A binding site that mixes greasy side chains with charged ones poses a double problem: a binder has to cover the nonpolar surface while leaving the charges either paired or in water. The site here was of that kind, formed by helices and adjoining loops of a Brassicaceae protein annotated as containing a ternary complex factor MIP1 leucine-zipper domain. The binder was a nanobody.

Target sequence: MDLDMIAANLETIEDRLQELEEEKRDSEHALGRLLQHPPALYPELVGQQMQELRNRIRRLEQRISGLLRAKEALIVSGASRVALAFNRDPPGN

Starting nanobody: QVQLQESGGGLVQAGGSLRLSCAASGTISSKSIYGWYRQAPGKEREFVATIRGELIIAYADSVKGRFTISRDNAKNTVYLQMNSLKPEDTAVYYCAVKLSQSDTDVYWGQGTQVTVSS

Here is the predicted structure of the unmutated complex.
Amino acid sequence: MDLDMIAANLETIEDRLQELEEEKRDSEHALGRLLQHPPALYPELVGQQMQELRNRIRRLEQRISGLLRAKEALIVSGASRVALAFNRDPPGN
Amino acid sequence: QVQLQESGGGLVQAGGSLRLSCAASGTISSKSIYGWYRQAPGKEREFVATIRGELIIAYADSVKGRFTISRDNAKNTVYLQMNSLKPEDTAVYYCAVKLSQSDTDVYWGQGTQVTVSS
Repeated sequence: MDLDMIAANLETIEDRLQELEEEKRDSEHALGRLLQHPPALYPELVGQQMQELRNRIRRLEQRISGLLRAKEALIVSGASRVALAFNRDPPGN
Repeated sequence: QVQLQESGGGLVQAGGSLRLSCAASGTISSKSIYGWYRQAPGKEREFVATIRGELIIAYADSVKGRFTISRDNAKNTVYLQMNSLKPEDTAVYYCAVKLSQSDTDVYWGQGTQVTVSS
């Protein structure tokens, strides 16, 4: 993978991480509201809604973690590649 | 055609810090690769750090954690922040650039002396 492809993939991952972090914050705020101000009616439906939000947050955390690992792998690959950018000239000069 | 000018070298006591600058003439793109190399008397030129864009960075093991490479695209300038300097860091420091990964031409600066006293 060349440096241009690594840079493009890193940009894509950064954009996706920002989107997932925002979705996670929204779900956390929704869950926090239910925990602070639980509706008095329909407690089983409220419990189901809270569990759905917890499940969503967990899935978002798993996806974010996977993207962070992919980002780290690209940074390591890019570092190995860019360290060689100024290696000695081709033979037979 | 690219010309590079290093600045910021000097004499500093061990444990001190210096910031080197490398100003480039001409257009710098995110595809350009900058490097810092150093050469002590009687030794071969040694890799210090490279950068492509803002995120793709490599360091020599001997400087990792102490030196930081960065760039300012608005000023066409690359920096080397050198902290926790040691006498073995004493060398002439050179800036280098390739305009792209596939470019075989390397442009070198004239060098700036860094001297670290015990």

Residues are numbered sequentially along each chain, without an antibody numbering scheme. All structures and outcomes were computed rather than measured, with each mutation's effect inferred from the predicted complex.

In the starting model, the target's Phe86 was surrounded by the binder's Ile33, Tyr37, Thr50, Ala96, Lys98 and Val106. The binder's Ile56 lay against a helical patch formed by the target's Leu3, Ile6, Ala7, Leu10, Gly78 and Val82. Each mutant was built from, and compared with, the best design so far, called the parent.

## Mutant 1: I33Y, R52M, Q101M

With I33Y in CDR1, R52M in CDR2 and Q101M in CDR3, the modelled interface deteriorated, and the parent stayed. In the parent, Ile33 packed against the target's Ala85 and Phe86, Arg52 formed a salt bridge with its Asp4, and Gln101 hydrogen-bonded to its Leu3 backbone. Methionine is poorly suited to either polar role, but the mutant could not be placed reliably, so the cause remained open.

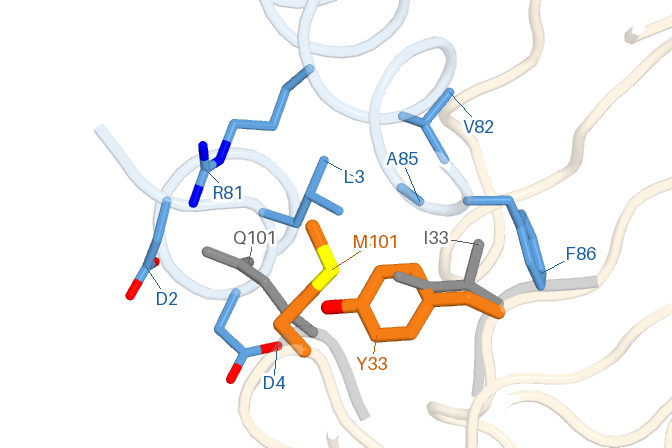
Q101M and I33Y on the parent's pose near target Leu3, Ala85 and Phe86, with old side chains gray, new ones orange and target residues blue. Only one of the repeated predictions is pictured each time, with dashes for its possible hydrogen bonds; a bond that most other predictions lack is treated as absent in the text.

## Mutant 2: T50Y, Q101Y, V106L

T50Y in CDR2, joined by Q101Y and V106L in CDR3, made the modelled interface deteriorate. The binder's Thr50 had hydrogen-bonded to the target's Val82 backbone and, like Val106, packed against Phe86. Larger residues may have crowded that ring, though no dependable pose emerged to show it.

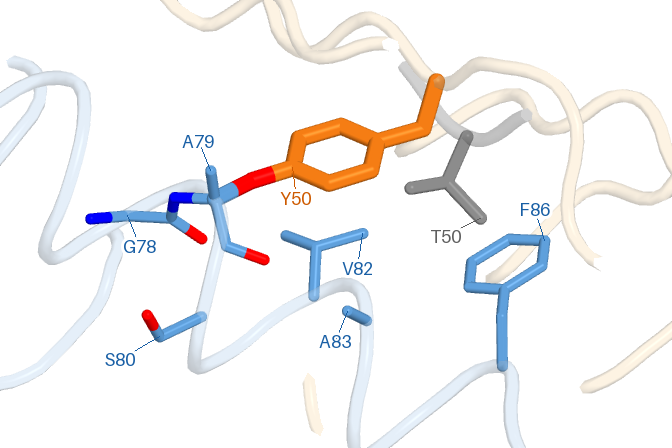
T50Y with target Ala79, Val82, Ala83 and Phe86.

## Mutant 3: Y34D, A96Q

The modelled interface deteriorated when Y34D in CDR1 was paired with A96Q in CDR3. The parent's Tyr34 only grazed the target's Phe86, while Ala96 packed against it. Polar groups could be costly beside a covered aromatic ring, but the mutant's placement was too uncertain to tell.

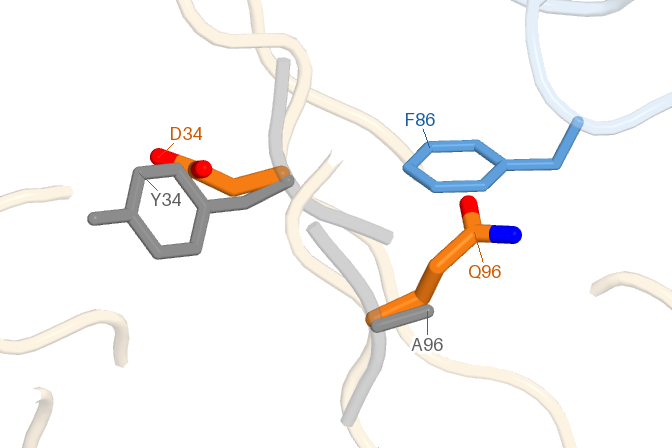
A96Q and Y34D on the parent's pose, with target Phe86.

## Mutant 4: Q101E

Q101E, alone in CDR3, improved the modelled interface and was carried forward. Like the glutamine before it, Glu101 packed on the target's Leu3 and hydrogen-bonded to its backbone. It also reached the target's Arg81, packing against it and forming a salt bridge. Glutamate has almost the shape of glutamine, so the likely gain was a complementary charge added without disturbing the fit.

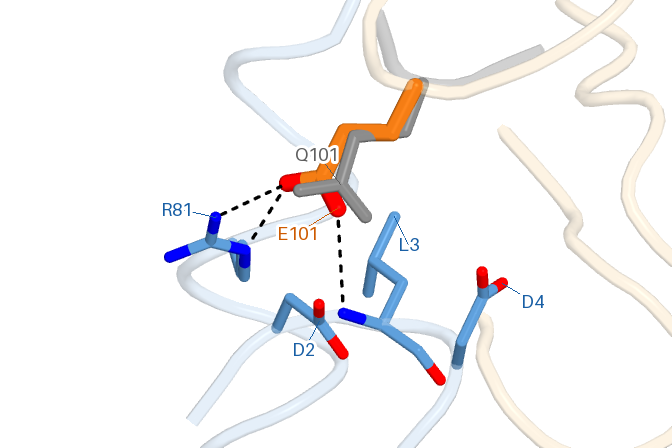
Q101E with target Asp2, Leu3, Asp4 and Arg81.

## Mutant 5: L55M, K98R, D103S

L55M in CDR2 came with K98R and D103S in CDR3, and the modelled interface improved. All three entered the parent. The binder's Leu55 had touched the target's Leu10; the longer methionine also reached Glu14, and neighbouring Ile56 settled against Leu10. Arg98 kept the lysine's hydrogen bond to the target's Ala85 backbone and its packing on Phe86. Position 103 made no lasting contact either way. Wider coverage of the helix may have helped, but no mutation could be credited alone.

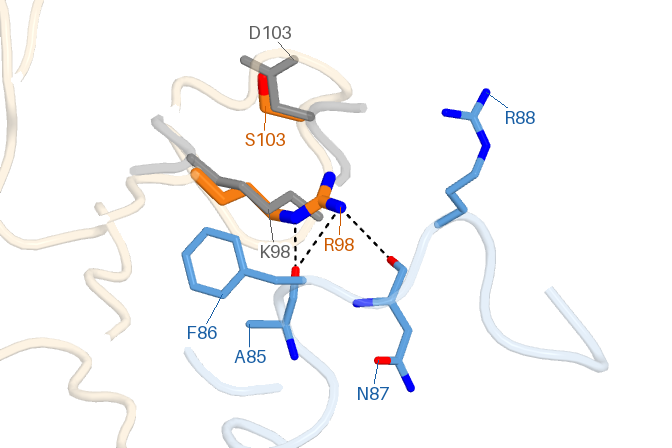
K98R and D103S with target Ala85, Phe86, Asn87 and Arg88.

## Mutant 6: Y34F

After Y34F in CDR1, the modelled interface was essentially unchanged, and the mutation was not kept. Both rings only brushed the target's Phe86, suggesting that the tyrosine hydroxyl contributed little.

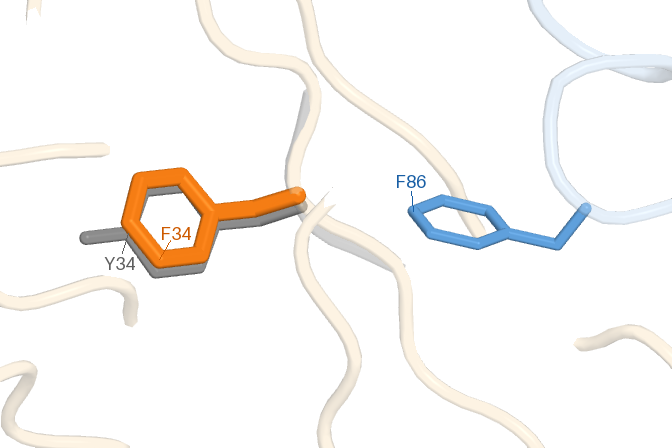
Y34F with target Phe86.

## Mutant 7: Y34R, T50H

Combining Y34R in CDR1 with T50H in CDR2 caused the modelled interface to deteriorate sharply. No trustworthy pose remained. Histidine may have been too bulky for Thr50's place against the target's Val82 and Phe86, while arginine put a charge where an aromatic ring had been. Either could have been responsible.

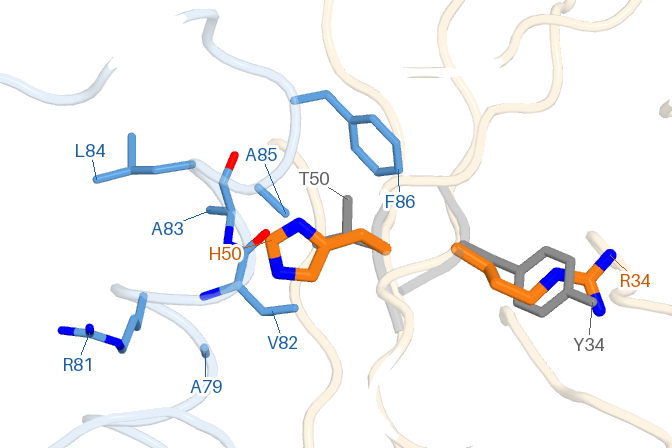
T50H and Y34R on the parent's pose, with target Val82, Ala83 and Phe86.

## Mutant 8: Y34W, A58Y

Y34W in CDR1 and A58Y in CDR2 left the modelled interface much worse. Trp34 still barely met the target's Phe86, and Tyr58 packed on its Ala79 and Ala83, as alanine had. Elsewhere, the binder's Ile33 gained the target's Val82, but Phe47 lost Ala83 and Glu101 no longer packed on Arg81. The added bulk plausibly shifted the binder against the helix.

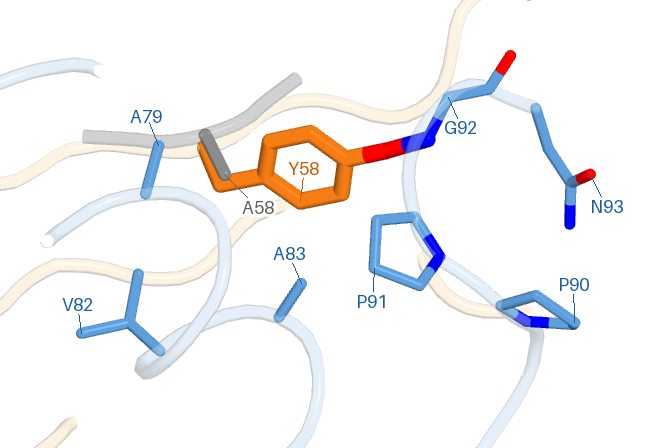
A58Y with target Ala79, Val82, Ala83 and Pro90 to Asn93.

## Mutant 9: E101F

The modelled interface deteriorated steeply with E101F in CDR3. Phenylalanine packed on the target's Leu3, Arg81 and Ala85, and removed a negative charge that had sat close to its Asp2. However, the Arg81 salt bridge and the hydrogen bond to the Leu3 backbone disappeared. The binder's Lys31 and Ile56 also lost touch with the target's Asp4 and Ile6, respectively. Nonpolar packing apparently could not replace the polar bonds here.

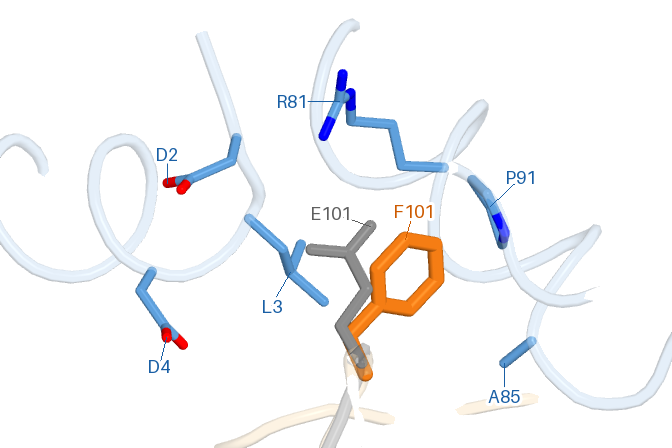
E101F with target Asp2, Leu3, Arg81 and Ala85.

## Mutant 10: K31Q, R52K, E101S

K31Q, R52K and E101S changed one residue in each CDR, and the modelled interface deteriorated. Gln31 only skimmed the target's Asp4, where lysine had packed, while Lys52 preserved the salt bridge to it. Ser101 hydrogen-bonded to Asp4 and made a backbone hydrogen bond with the target's Arg88, but gave up the Arg81 pairing. The binder's Ile33 also lost the target's Leu3. Losing the Arg81 salt bridge fitted the earlier results at position 101, though the other mutations may have contributed.

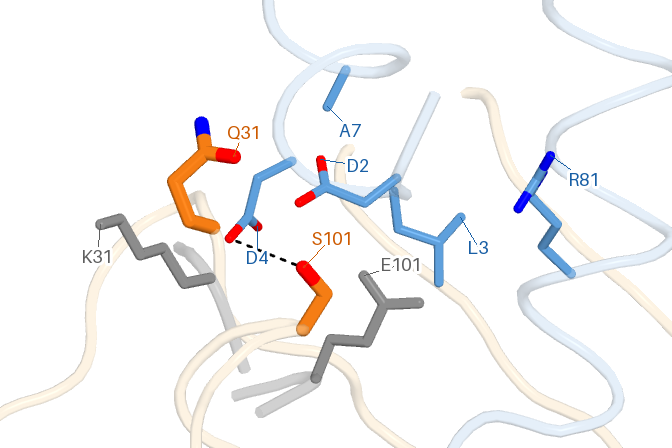
E101S and K31Q with target Leu3, Asp4, Ala7 and Arg81.

## Mutant 11: R52I, M55L

Under R52I and M55L, both in CDR2, the modelled interface deteriorated badly. The parent's Arg52 had paired with the target's Asp4, and Met55 had covered Leu10 and Glu14; the mutant had no convincing pose. Because Leu55 had been tolerated in the starting design, the missing charge at position 52 was the stronger suspect.

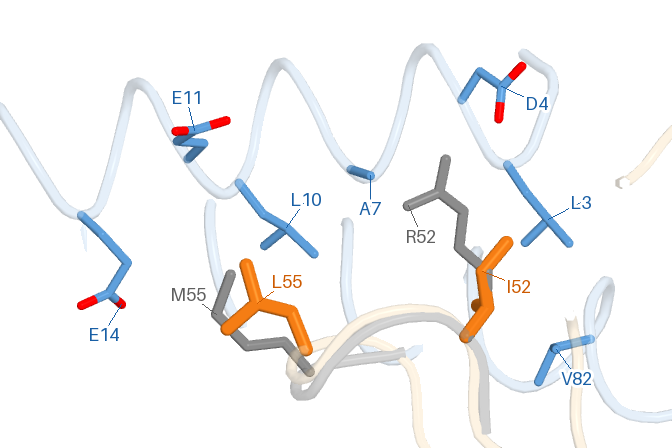
R52I and M55L on the parent's pose, with target Asp4, Ala7, Leu10 and Glu14.

## Mutant 12: G35R, I56V, R98T

G35R in CDR1, I56V in CDR2 and R98T in CDR3 together brought a large deterioration of the modelled interface. The binder adopted a different pose. Val56 and Thr98 held no steady contacts, whereas their predecessors had gripped the helical patch and the Phe86 loop. Arg35 lay against the target's Asp15 and the like-charged Arg16, and paired with Glu19. Replacing a glycine at the edge of Phe86 while shortening two contact residues may have made the original fit untenable.

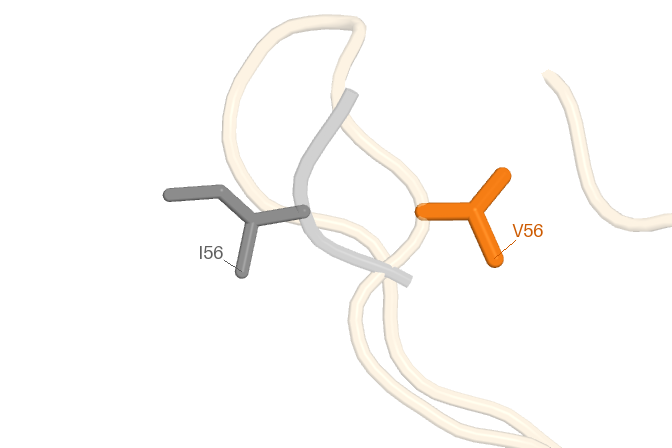
I56V with the parent overlaid on the mutant and no target residue in view.

## Mutant 13: G35T, R52Y

The pairing of G35T in CDR1 and R52Y in CDR2 made the modelled interface deteriorate severely. Tyrosine could not reproduce Arg52's salt bridge to the target's Asp4, and threonine added a branched side chain near its Phe86. Without a reliable pose, these remained possible explanations only.

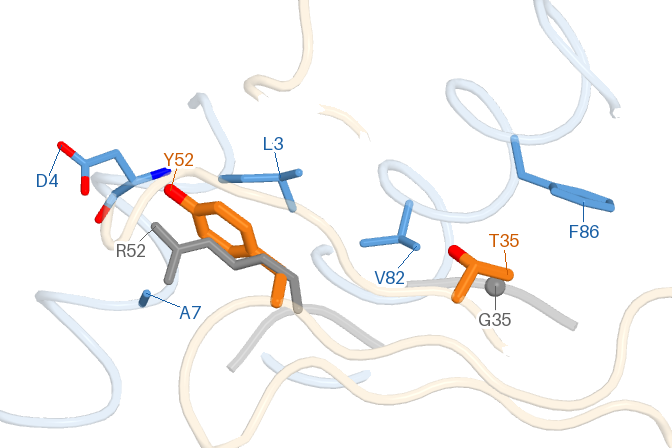
R52Y and G35T with target Leu3, Asp4, Ala7 and Phe86.

## Mutant 14: I51W, T104P

With I51W in CDR2 and T104P in CDR3, the modelled interface improved, making this the new parent. Trp51 barely touched the target's Val82, just as isoleucine had. Pro104 brushed the target's Pro91, where threonine had made no steady contact. These contacts did not explain the gain, although proline might have stiffened the loop in a useful shape.

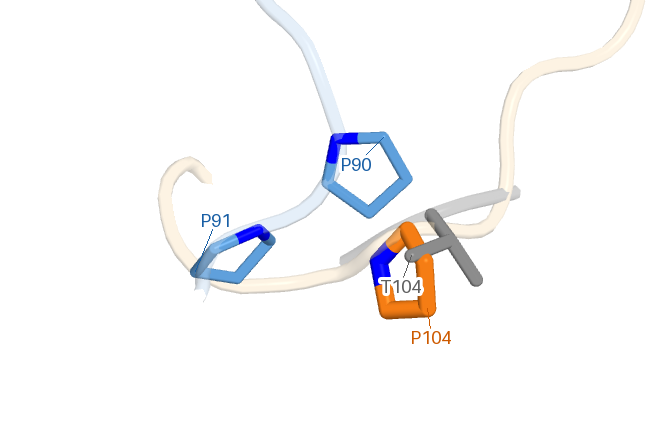
T104P with target Pro90 and Pro91.

## Mutant 15: R98S

R98S in CDR3 was enough for the modelled interface to deteriorate greatly. Serine still touched the target's Phe86 but lost the hydrogen bond to its Ala85 backbone. The binder's Trp108 and Ile56 also came away from the target's Phe86 and Leu3, respectively. Removing the like charge near the target's Arg88 did not compensate. The position seemed to need the reach of lysine or arginine, whose long stems can cover a ring while their tips donate hydrogen bonds.

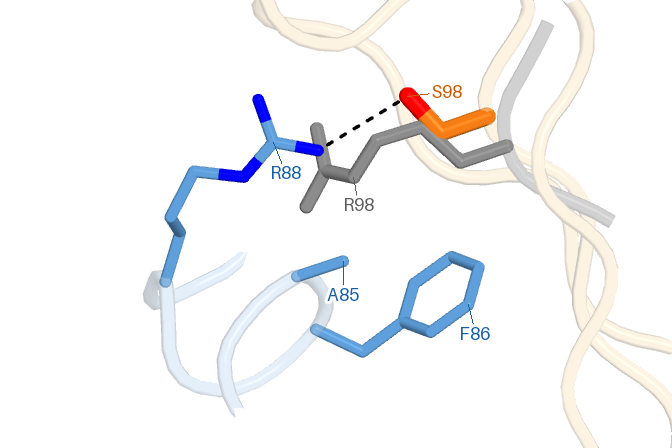
R98S with target Ala85, Phe86 and Arg88.

## Mutant 16: Y34T, A58V

The modelled interface suffered a heavy deterioration from Y34T in CDR1 and A58V in CDR2. The binder's Ala58 had sat against the target's Ala79 and Ala83, where even valine may have been too large. Losing the ring at position 34 could also have mattered, and the pose was too uncertain to distinguish the two.

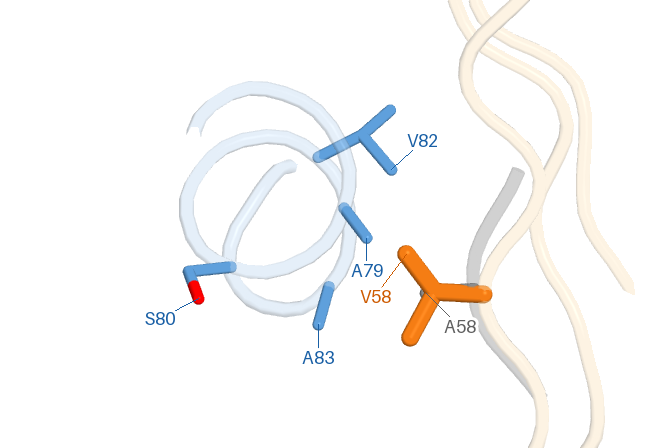
A58V on the parent's pose, with target Ala79, Ser80, Val82 and Ala83.

## Mutant 17: Y34F, I57V

Y34F in CDR1, now accompanied by I57V in CDR2, improved the modelled interface, and both were kept. As before, position 34 only grazed the target's Phe86, and position 57 its Ala79 and Val82. The binder's Ile56 lost its packing on the target's Leu3. Nothing in these contacts accounted for the improvement. Y34F alone had been neutral, but in a different parent, so I57V could not take sole credit.

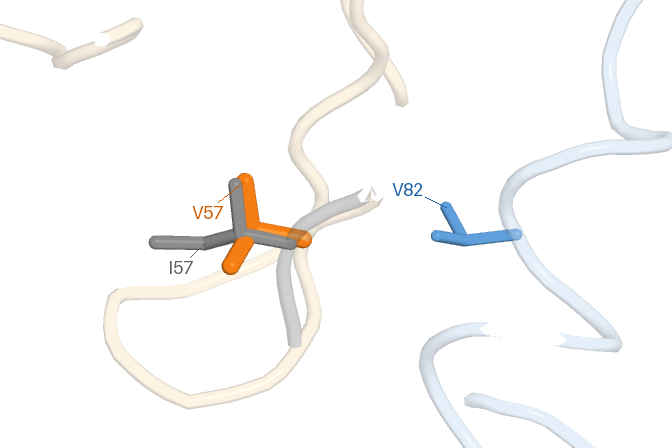
I57V with target Val82.

## Mutant 18: R52S

R52S in CDR2 made the modelled interface deteriorate drastically, and the parent was retained. Arginine had packed on the target's Leu3 and formed a salt bridge with Asp4; with serine, no credible pose was found. As a lone mutation, it supported the inference that this position needed a long, positively charged side chain.

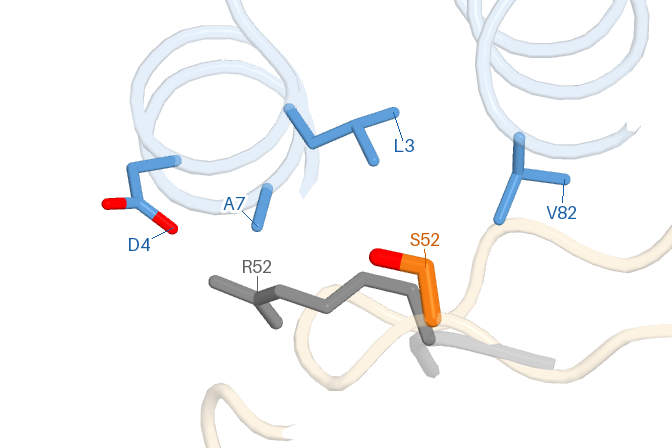
R52S on the parent's pose, with target Leu3, Asp4, Ala7 and Val82.

## The resulting design

The best design was mutant 17, carrying Y34F, I51W, L55M, I57V, K98R, Q101E, D103S and T104P. Its modelled interface was far better than the starting one and was predicted with confidence, although real binding remained untested.

Final nanobody: QVQLQESGGGLVQAGGSLRLSCAASGTISSKSIFGWYRQAPGKEREFVATWRGEMIVAYADSVKGRFTISRDNAKNTVYLQMNSLKPEDTAVYYCAVRLSESSPDVYWGQGTQVTVSS

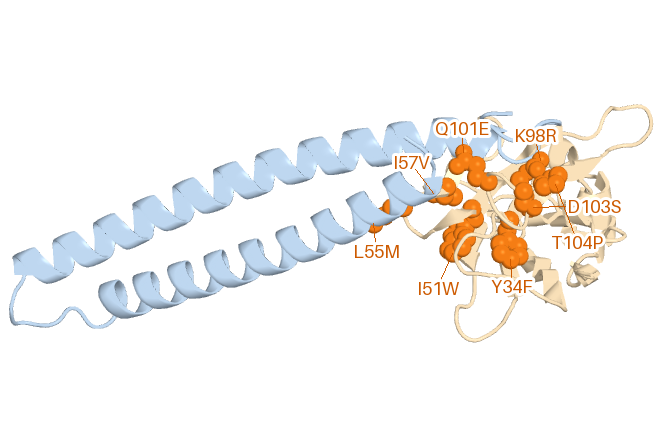
The whole final complex, with the target pale blue, the binder pale orange and side chains that differ from the start as orange spheres.

## What the target wants

The predictions favored a nonpolar core flanked by well-placed polar bonds. The binder's Ile33, Tyr37, Thr50, Ala96 and Val106 enclosed the target's Phe86, with Thr50 also bonding to the Val82 backbone. Met55 and Ile56 covered the helical patch around the target's Leu10, while Phe47 and Ala58 met its Ala83.

The clearest preferences came from single mutations. The models favored arginine at binder position 52 for the target's Asp4, which Lys31 also paired with in the final design. They favored glutamate at 101 for the target's Arg81 and Leu3 backbone, and a long hydrogen-bond donor at 98 for its Ala85 backbone. Trading these for serine or, at 101, phenylalanine was predicted to be costly.

More tentatively, since the evidence came from combined mutations, the predictions favored phenylalanine or tyrosine at binder position 34 and argued against enlarging Gly35, Thr50, Ala58 or Ala96. They left room for change at the margins of the interface, at positions 51, 57, 103 and 104.